A binder for this site on the glycine cleavage H-protein of Bombilactobacillus faces a mixed chemical problem. An exposed aromatic ring lies among small hydroxyl-bearing side chains and acidic groups, so covering the greasy surface also means accommodating polar neighbours that would otherwise face water.

Target sequence: MANKMEEKYFWQEDLDDDHILLGLSHEGQKEVGTVSFIDFYDDIQDVQVGDPLVSVEGSKAVTELEAPINGKVIKANLDLADNPEKINSHDHQDNWIVELAK

Starting design, a 94-residue minibinder: EFLEVHLRIEKVSDGVFEVKAMVFRNVRVGDEYVPIPIGEAEVKVEKVGDSLNIHVEVEGYTINFTVPIDDNVKRVAVMVVIEDGEVFIRVRLQ

Here is the predicted structure of the unmutated complex.
Amino acid sequence: MANKMEEKYFWQEDLDDDHILLGLSHEGQKEVGTVSFIDFYDDIQDVQVGDPLVSVEGSKAVTELEAPINGKVIKANLDLADNPEKINSHDHQDNWIVELAK
Amino acid sequence: EFLEVHLRIEKVSDGVFEVKAMVFRNVRVGDEYVPIPIGEAEVKVEKVGDSLNIHVEVEGYTINFTVPIDDNVKRVAVMVVIEDGEVFIRVRLQ
């Protein structure tokens, strides 16, 4: 699988052997522009590659970010819905989107 | 430096729209622009026939423009860029 293309929109950090954190990468930020509105999809729990996670509305595009790997959604950064400007940060503590269990 | 006003205009029911706005001042830091969220924009939206009349007041600028819509449009995304006294408007219908 050419996961490099899908991972362009995400940075990934391993939290442990079974858990990863995903957020909007620098490449993703450049593609969508300055993000102003974020919509999380309701009731996402188990995701497969290509399932919608979040829609981001930026100055250059409105983009539906899709799961780059299979997993169970453990936690979502719902603070982004009320404070979407945080996704434009380069600090992973601010711009992370979801935690997945592999 | 330049200003960006991001508008989300969302249809709640016939003739009723919810408006959200975010304003950024893009400040040059090295070779990049950093978007700094700033104050508020005053935004008024009125449907007139098959169009939305949009009025924006931000940082001393007054901007009025019209967006054609039909009954199938549920959301209008607007980007207003103000740079060197020039105003550029981009509209996306959803």
């Amino acid at each position: 699988m050419a996961n490099k293309m899908e991972e362009k929109y995400f940075w990934q950090e391993d939290l442990d052997d079974d858990h990863i954190l995903l957020g909007l990468s620098h490449e993703g930020q450049k593609e969508v522009g300055t993000v102003s509105f974020i919509d999380f999809y309701d009731d996402i729990q188990d995701v497969q590659v290509g399932d919608p996670l979040v829609s981001v509305e930026g100055s250059k595009a409105v983009t539906e970010l899709e799961a780059p790997i299979n997993g169970k959604v453990i936690k979502a950064n719902l603070d982004l819905a009320d404070n979407p400007e945080k996704i434009n940060s380069h600090d992973h503590q601010d711009n992370w989107i979801v935690e997945l269990a592999k | 430096e330049f200003l960006e006003v991001h508008l989300r205009i969302e249809k709640v029911s016939d003739g009723v729209f919810e408006v959200k706005a975010m304003v950024f001042r893009n400040v040059r830091v090295g070779d990049e622009y950093v978007p700094i969220p700033i104050g508020e924009a005053e935004v008024k939206v009125e449907k007139v026939g098959d169009s939305l009349n949009i009025h924006v007041e931000v940082e001393g600028y007054t901007i009025n423009f019209t967006v054609p819509i039909d009954d199938n449009v549920k959301r209008v995304a607007v980007m207003v860029v103000i740079e060197d006294g020039e105003v550029f408007i981009r509209v996306r219908l959803q």

All structures and outcomes here are computed predictions, not laboratory measurements. Each step makes replacements in the working design, the best binder so far, and they are carried forward only where stated.

## Step 1: Positions 17, 21 and 22

On binder strand 2, phenylalanine 17 goes to tyrosine, alanine 21 to proline and methionine 22 to threonine. Phe17 has no steady contact, Ala21 grazes target Phe37, and Met22 rests against target Ser36, Phe37, Pro84 and Glu85. With only these differences, would binding remain the same?

Prediction: No, it would decrease greatly. No reliable bound arrangement emerges. Proline may disrupt the strand and threonine may be too short, but their effects cannot be separated.

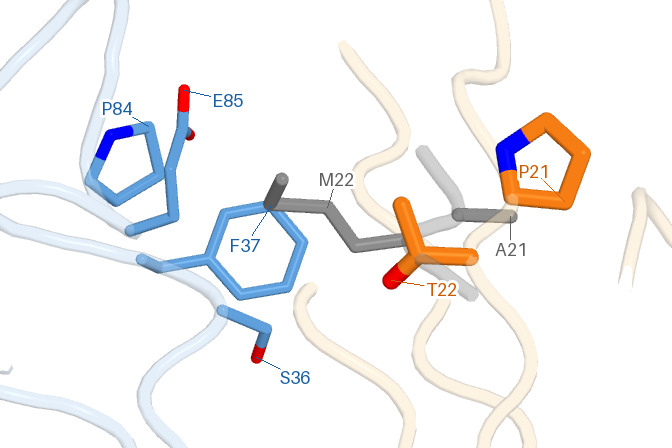
Methionine 22 to threonine and alanine 21 to proline, with old side chains gray, new ones orange, and target Ser36, Phe37, Pro84 and Glu85 blue. Throughout, dashed lines are the polar contacts of just the one model drawn; the text counts only contacts that most of the models share.

## Step 2: Position 26

Binder Asn26, on strand 2, only brushes target Thr34. Does asparagine 26 to glutamine give the target a stronger partner?

Prediction: Yes, a much stronger one. Gln26 hydrogen-bonds to target Thr34, although binder Arg92 loses its packing against target Val62. The extra methylene probably brings the amide within reach. This replacement joins the working design.

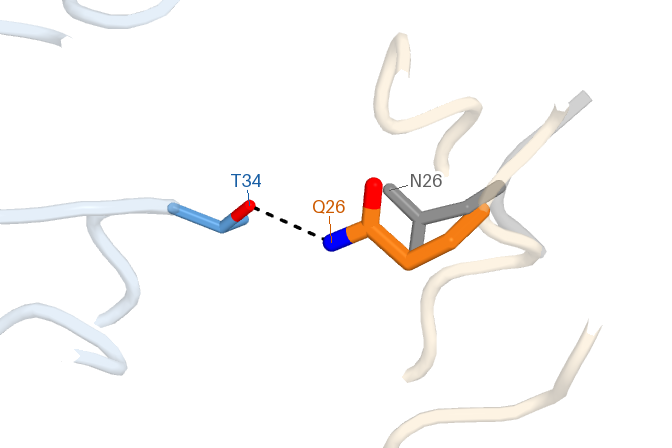
Asparagine 26 to glutamine, beside target Thr34.

## Step 3: Positions 6, 20 and 92

Binder His6 (strand 1) contacts target Thr34, Ser36 and Ser59, hydrogen-bonding to Ser36. Binder Lys20 (strand 2) leans on target Phe37, and Arg92 (strand 8) skims target Glu57, Gly58 and Val62. What is the verdict on histidine 6 to alanine, lysine 20 to arginine and arginine 92 to tyrosine?

Prediction: Unfavourable, with much weaker binding. Arg20 keeps target Phe37 and Tyr92 meets target Val62, but Ala6 hardly reaches the surface. Binder Met22 and Phe24 lose target Glu85, and Pro35 loses target Asn88. Removing the histidine plausibly contributes.

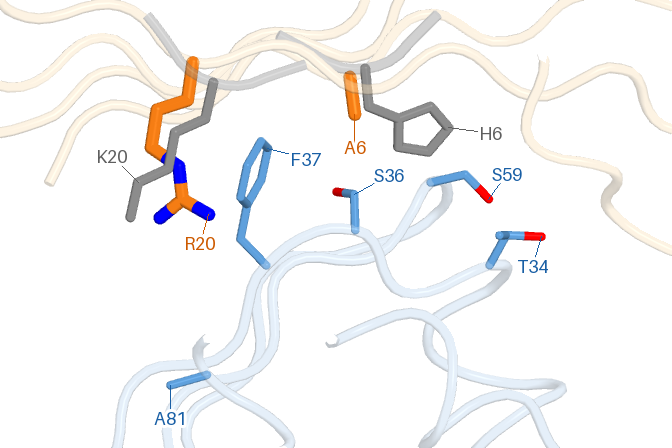
Histidine 6 to alanine and lysine 20 to arginine, with target Thr34, Ser36, Phe37, Ser59 and Ala81.

## Step 4: Positions 4, 79 and 90

This variant changes glutamate 4 to leucine, methionine 79 to phenylalanine and arginine 90 to histidine. Glu4 (strand 1) grazes target Thr34 and Ser59, Met79 (strand 7) lies against that serine, and Arg90 (strand 8) hydrogen-bonds to its backbone. Does the variant weaken or strengthen the association?

Prediction: It weakens it sharply. The binder's placement becomes uncertain, perhaps because the loop around target Ser59 cannot accommodate the new shapes together.

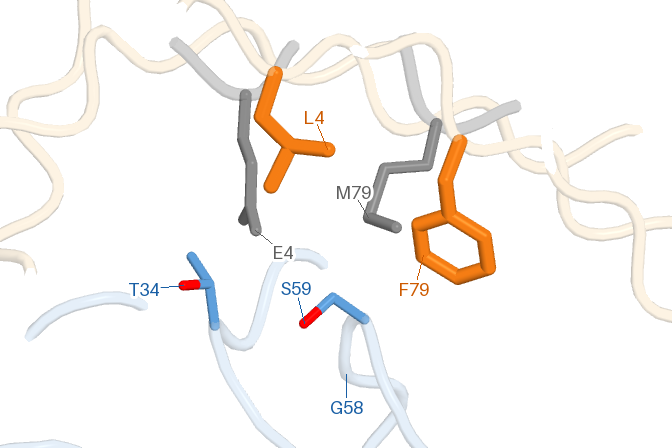
Methionine 79 to phenylalanine and glutamate 4 to leucine, with target Thr34, Gly58 and Ser59.

## Step 5: Position 7

Binder Leu7, on strand 1, makes only glancing contact with target Phe37. How would you describe the impact of leucine 7 to methionine on binding?

Prediction: Strongly negative, most likely. Met7 is just as marginal, but the binder shifts and its Met22 loses target Phe37. The effect seems indirect, possibly through the binder's own packing.

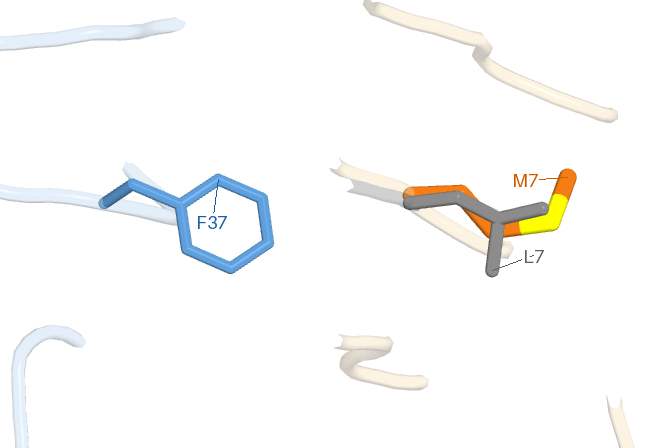
Leucine 7 to methionine, near target Phe37.

## Step 6: Position 6

Binder His6 sits against target Thr34, Ser36 and Ser59, with a hydrogen bond to Ser36. True or false: histidine 6 to asparagine would boost predicted affinity?

Prediction: False; affinity goes down. Asn6 keeps the bond and packing with target Ser36 but loses the other neighbours. The ring's breadth apparently matters alongside its hydrogen bond.

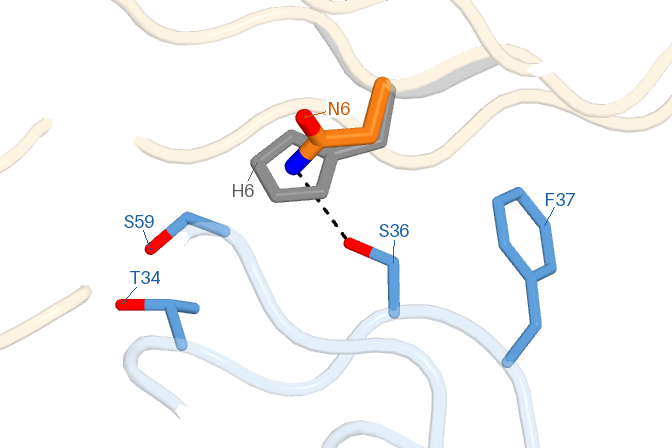
Histidine 6 to asparagine, with target Thr34, Ser36, Phe37 and Ser59.

## Step 7: Position 8

Binder Arg8, on strand 1, lies against target Phe37 and forms salt bridges with target Asp39 and Glu57. If arginine 8 to glutamine were the only difference, would binding remain the same?

Prediction: No, it would fall steeply. No dependable complex appears. Shorter and neutral, glutamine cannot form salt bridges, which probably explains part of the loss.

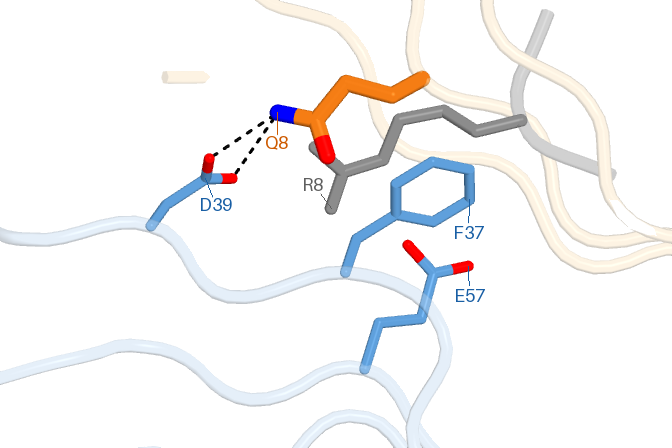
Arginine 8 to glutamine, with target Phe37, Asp39 and Glu57.

## Step 8: Positions 20, 32 and 75

Binder Lys20 touches target Phe37, Glu32 (strand 3) hydrogen-bonds to target His26 and pairs with target Lys30, and Arg75 (strand 7) pairs with target Asp39. Do lysine 20 to phenylalanine, glutamate 32 to tyrosine and arginine 75 to tyrosine make a stronger partner?

Prediction: No, a far weaker one. The binder has no settled position. Trading charges for aromatic rings presumably sacrifices useful salt bridges, though no single replacement can be blamed.

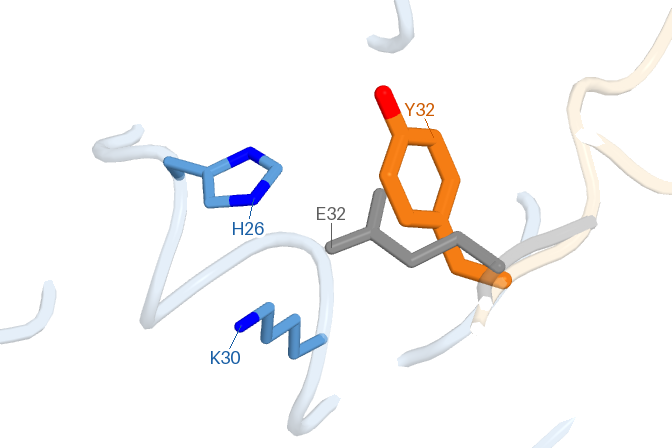
Glutamate 32 to tyrosine, overlaid on the earlier pose, with target His26 and Lys30.

## Step 9: Position 75

Binder Arg75 forms a salt bridge with target Asp39. What is the verdict on arginine 75 to tyrosine alone?

Prediction: Unfavourable, with weaker binding. Tyr75 merely brushes target Glu57, and the missing bridge is the likely cost. The drop is smaller than in step 8, suggesting that the other replacements there added harm.

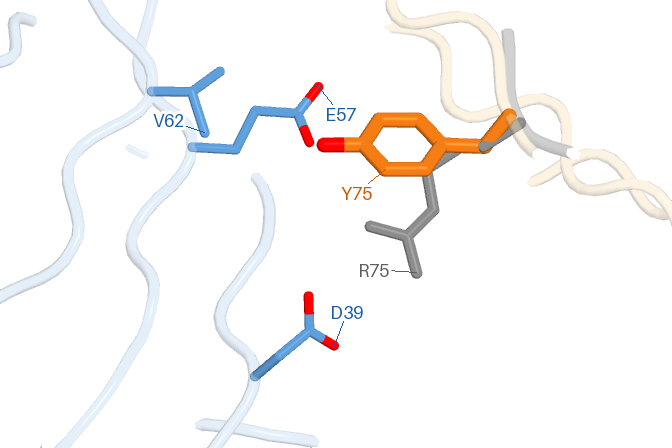
Arginine 75 to tyrosine, with target Asp39, Glu57 and Val62.

## Step 10: Positions 20, 35 and 37

Here lysine 20 goes to methionine, proline 35 to alanine and proline 37 to alanine. Lys20 contacts target Phe37; on strand 3, Pro35 meets target Thr34 and Asn88, and Pro37 meets target Glu85. Does this weaken or strengthen the association?

Prediction: It weakens it. These contacts survive except the one with target Asn88. Losing proline's rigidity or lysine's charge may also matter.

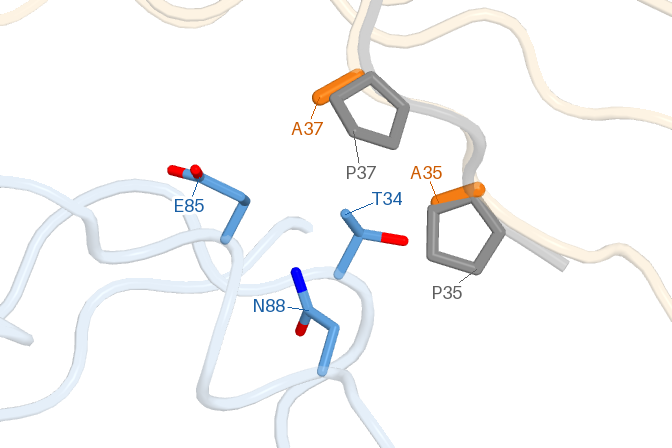
Proline 35 to alanine and proline 37 to alanine, with target Thr34, Glu85 and Asn88.

## Step 11: Positions 24, 35 and 89

Binder Phe24 (strand 2) covers target Thr34 and Glu85, Pro35 meets target Thr34 and Asn88, and Ile89 (strand 8) has no lasting contact. What is the impact of phenylalanine 24 to arginine, proline 35 to arginine and isoleucine 89 to valine?

Prediction: Very negative, most likely. The complex cannot be placed reliably. Two long, charged side chains may fit poorly where rings sat against target Thr34.

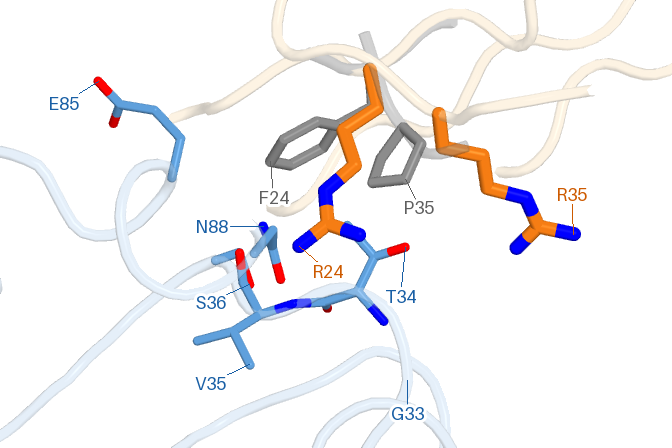
Phenylalanine 24 to arginine and proline 35 to arginine, overlaid on the earlier pose, with target Gly33, Thr34, Val35, Ser36, Glu85 and Asn88.

## Step 12: Positions 22, 32 and 35

Binder Met22 spans target Ser36, Phe37, Pro84 and Glu85. Binder Glu32 engages target His26 and Lys30, while Pro35 touches target Thr34 and Asn88. True or false: methionine 22 to histidine, glutamate 32 to arginine and proline 35 to arginine would boost predicted affinity?

Prediction: False; affinity drops greatly. No convincing arrangement remains. Charge reversal near target Lys30 and lost nonpolar packing are both possible causes.

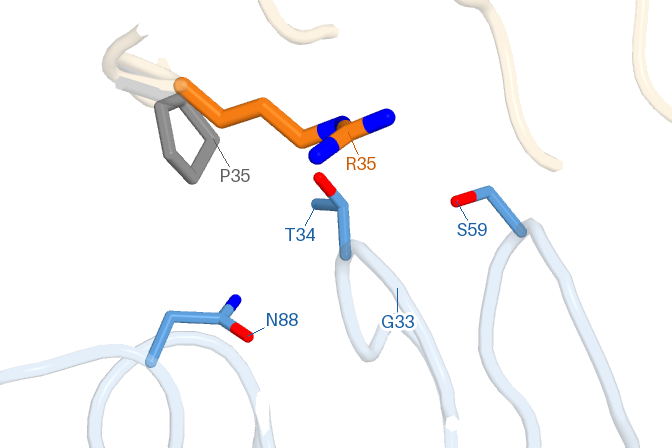
Proline 35 to arginine, overlaid on the earlier pose, with target Gly33, Thr34, Ser59 and Asn88.

## Step 13: Positions 4, 7 and 79

Binder Glu4 skims target Thr34 and Ser59, Leu7 skims target Phe37, and Met79 rests on target Ser59. With glutamate 4 to aspartate, leucine 7 to serine and methionine 79 to leucine, would binding remain the same?

Prediction: No, it would decrease sharply. The docking becomes uncertain. Given step 5, serine at position 7 may disturb the binder's packing, but this variant does not isolate it.

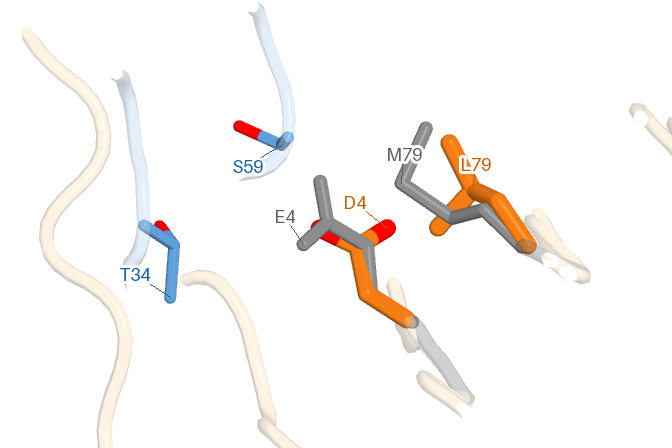
Methionine 79 to leucine and glutamate 4 to aspartate, overlaid on the earlier pose, with target Thr34 and Ser59.

## Step 14: Position 8

Binder Arg8 combines packing against target Phe37 with bridges to target Asp39 and Glu57. Does arginine 8 to isoleucine give the target a stronger partner?

Prediction: No, a much weaker one. No trustworthy complex results. A branched hydrocarbon might suit the aromatic ring but presumably leaves the nearby acids unsatisfied.

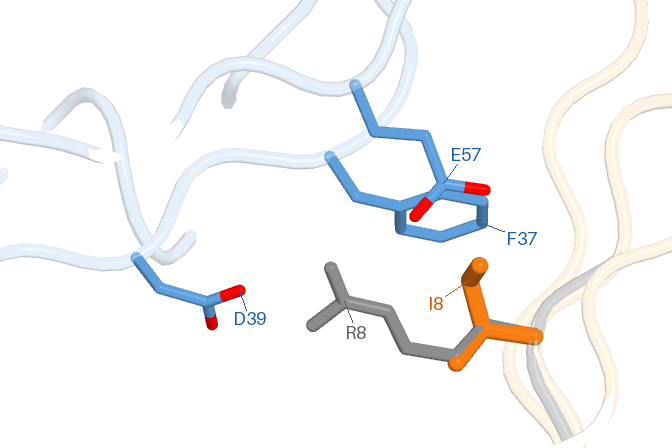
Arginine 8 to isoleucine, overlaid on the earlier pose, with target Phe37, Asp39 and Glu57.

## Step 15: Position 24

Binder Phe24 lies over target Thr34 and Glu85. What is the verdict on phenylalanine 24 to leucine?

Prediction: Unfavourable, with far weaker binding. Leu24 scarcely reaches either residue, and binder Arg75 switches from target Asp39 to Glu57. Greasiness alone seems insufficient without the ring's broad face.

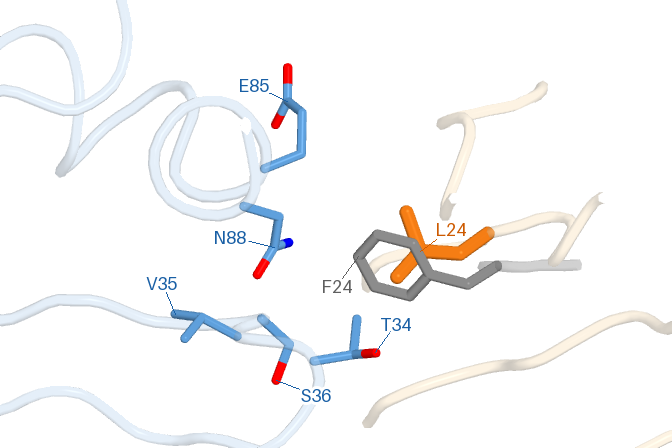
Phenylalanine 24 to leucine, with target Thr34, Val35, Ser36, Glu85 and Asn88.

## Step 16: Positions 24, 32 and 77

Phenylalanine 24 to leucine now accompanies glutamate 32 to glutamine and alanine 77 to leucine. Phe24 contacts target Thr34 and Glu85, Glu32 engages target His26 and Lys30, and Ala77 (strand 7) grazes target Glu57. Does this variant weaken or strengthen the association?

Prediction: It weakens it greatly. The binder finds no clear placement. Leu24 is harmful alone, and its companions evidently fail to compensate.

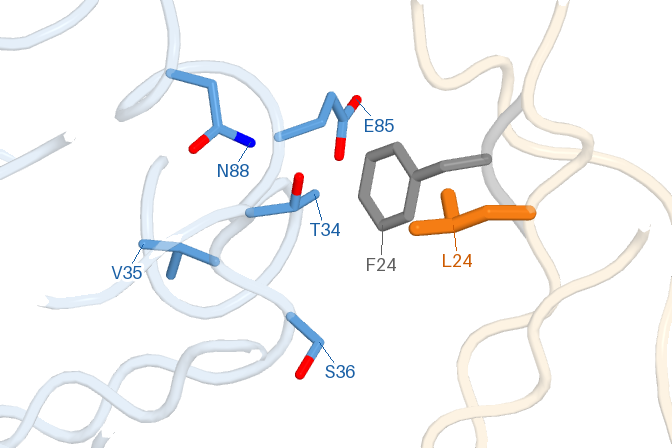
Phenylalanine 24 to leucine in the combined variant, with target Thr34, Val35, Ser36, Glu85 and Asn88.

## Step 17: Position 8

Binder Arg8 reaches target Phe37, Asp39 and Glu57. How would you describe the impact of arginine 8 to lysine on binding?

Prediction: Strongly negative, most likely. Lys8 keeps target Phe37 and Asp39, while the bridge to target Glu57 passes to binder Arg75. So small a rearrangement does not fully explain the loss; arginine's flat guanidinium group may matter beyond its charge.

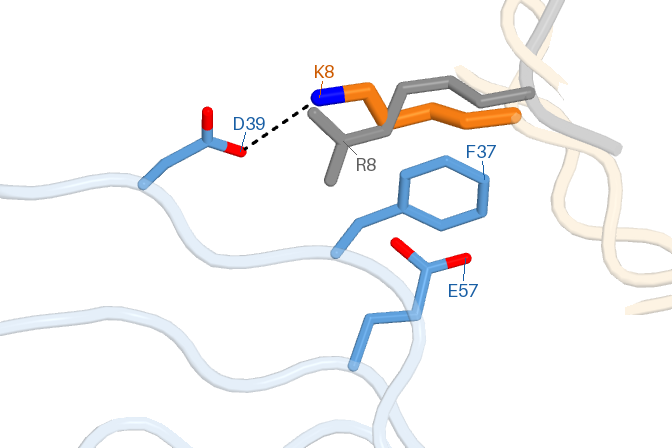
Arginine 8 to lysine, with target Phe37, Asp39 and Glu57.

## Step 18: Positions 10, 77 and 90

Binder Glu10 (strand 1) has no persistent contact, Ala77 brushes target Glu57, and Arg90 hydrogen-bonds to the backbone of target Ser59. True or false: glutamate 10 to aspartate, alanine 77 to phenylalanine and arginine 90 to aspartate would boost predicted affinity?

Prediction: True, affinity goes up. Phe77 settles against target Phe37 and Glu57, while neither aspartate makes steady contact. Binder His6 gains target Phe37, and Arg92 gains target Ala61 and a hydrogen bond to the backbone of target Gly58. Binder Arg8 loses its bridge to target Glu57, and Phe24 loses target Glu85. The new ring plausibly fills a gap, though its contribution is not isolated. All three replacements join the working design.

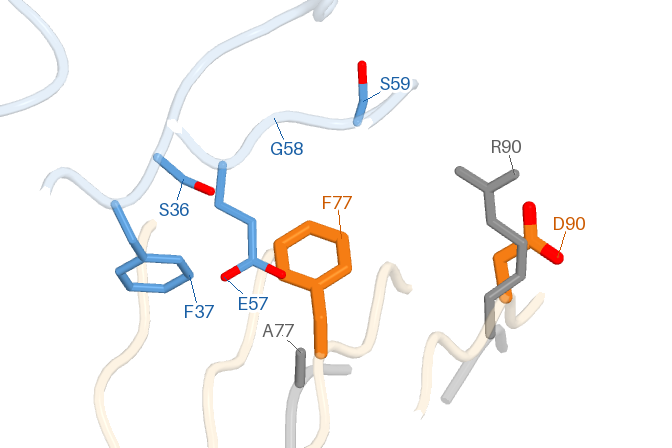
Alanine 77 to phenylalanine and arginine 90 to aspartate, with target Ser36, Phe37, Glu57, Gly58 and Ser59.

## What the predictions favour

The best design combines steps 2 and 18, carrying Asp10, Gln26, Phe77 and Asp90. It is predicted to be far better than the start, with a confidently modelled interface.

Final sequence: EFLEVHLRIDKVSDGVFEVKAMVFRQVRVGDEYVPIPIGEAEVKVEKVGDSLNIHVEVEGYTINFTVPIDDNVKRVFVMVVIEDGEVFIDVRLQ

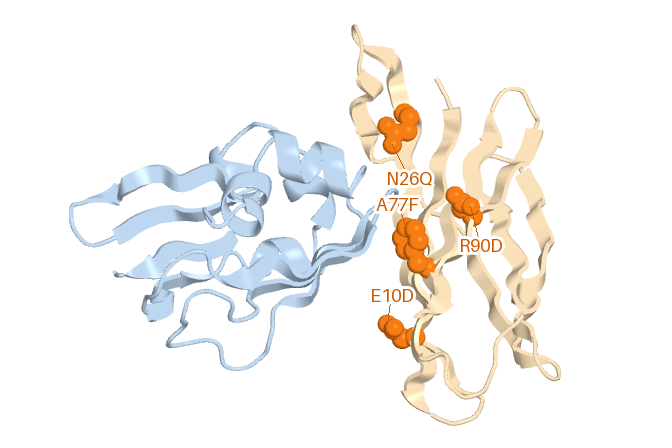
The final complex, with the target pale blue, the binder pale orange and side chains that differ from the start as orange spheres.

The predictions favour surrounding target Phe37 with rings and long side chains: binder His6, Arg8, Lys20 and Phe77. Beside it, target Asp39 and Glu57 are met by arginines at binder positions 8, 75 and 92. Around target Thr34 and Ser36, the preference is for broad packing from binder Met22, Phe24 and Pro35, with hydrogen bonds from His6 and Gln26. Single replacements support His6, Arg8, Phe24, Gln26 and Arg75 most directly; the other assignments rest on contacts and combined changes.

The predictions argue against shrinking the rings at binder positions 6 and 24, removing the charge at 75, or exchanging Arg8 even for lysine. They also favour keeping binder Leu7, which seems to support the interface while hardly touching the target.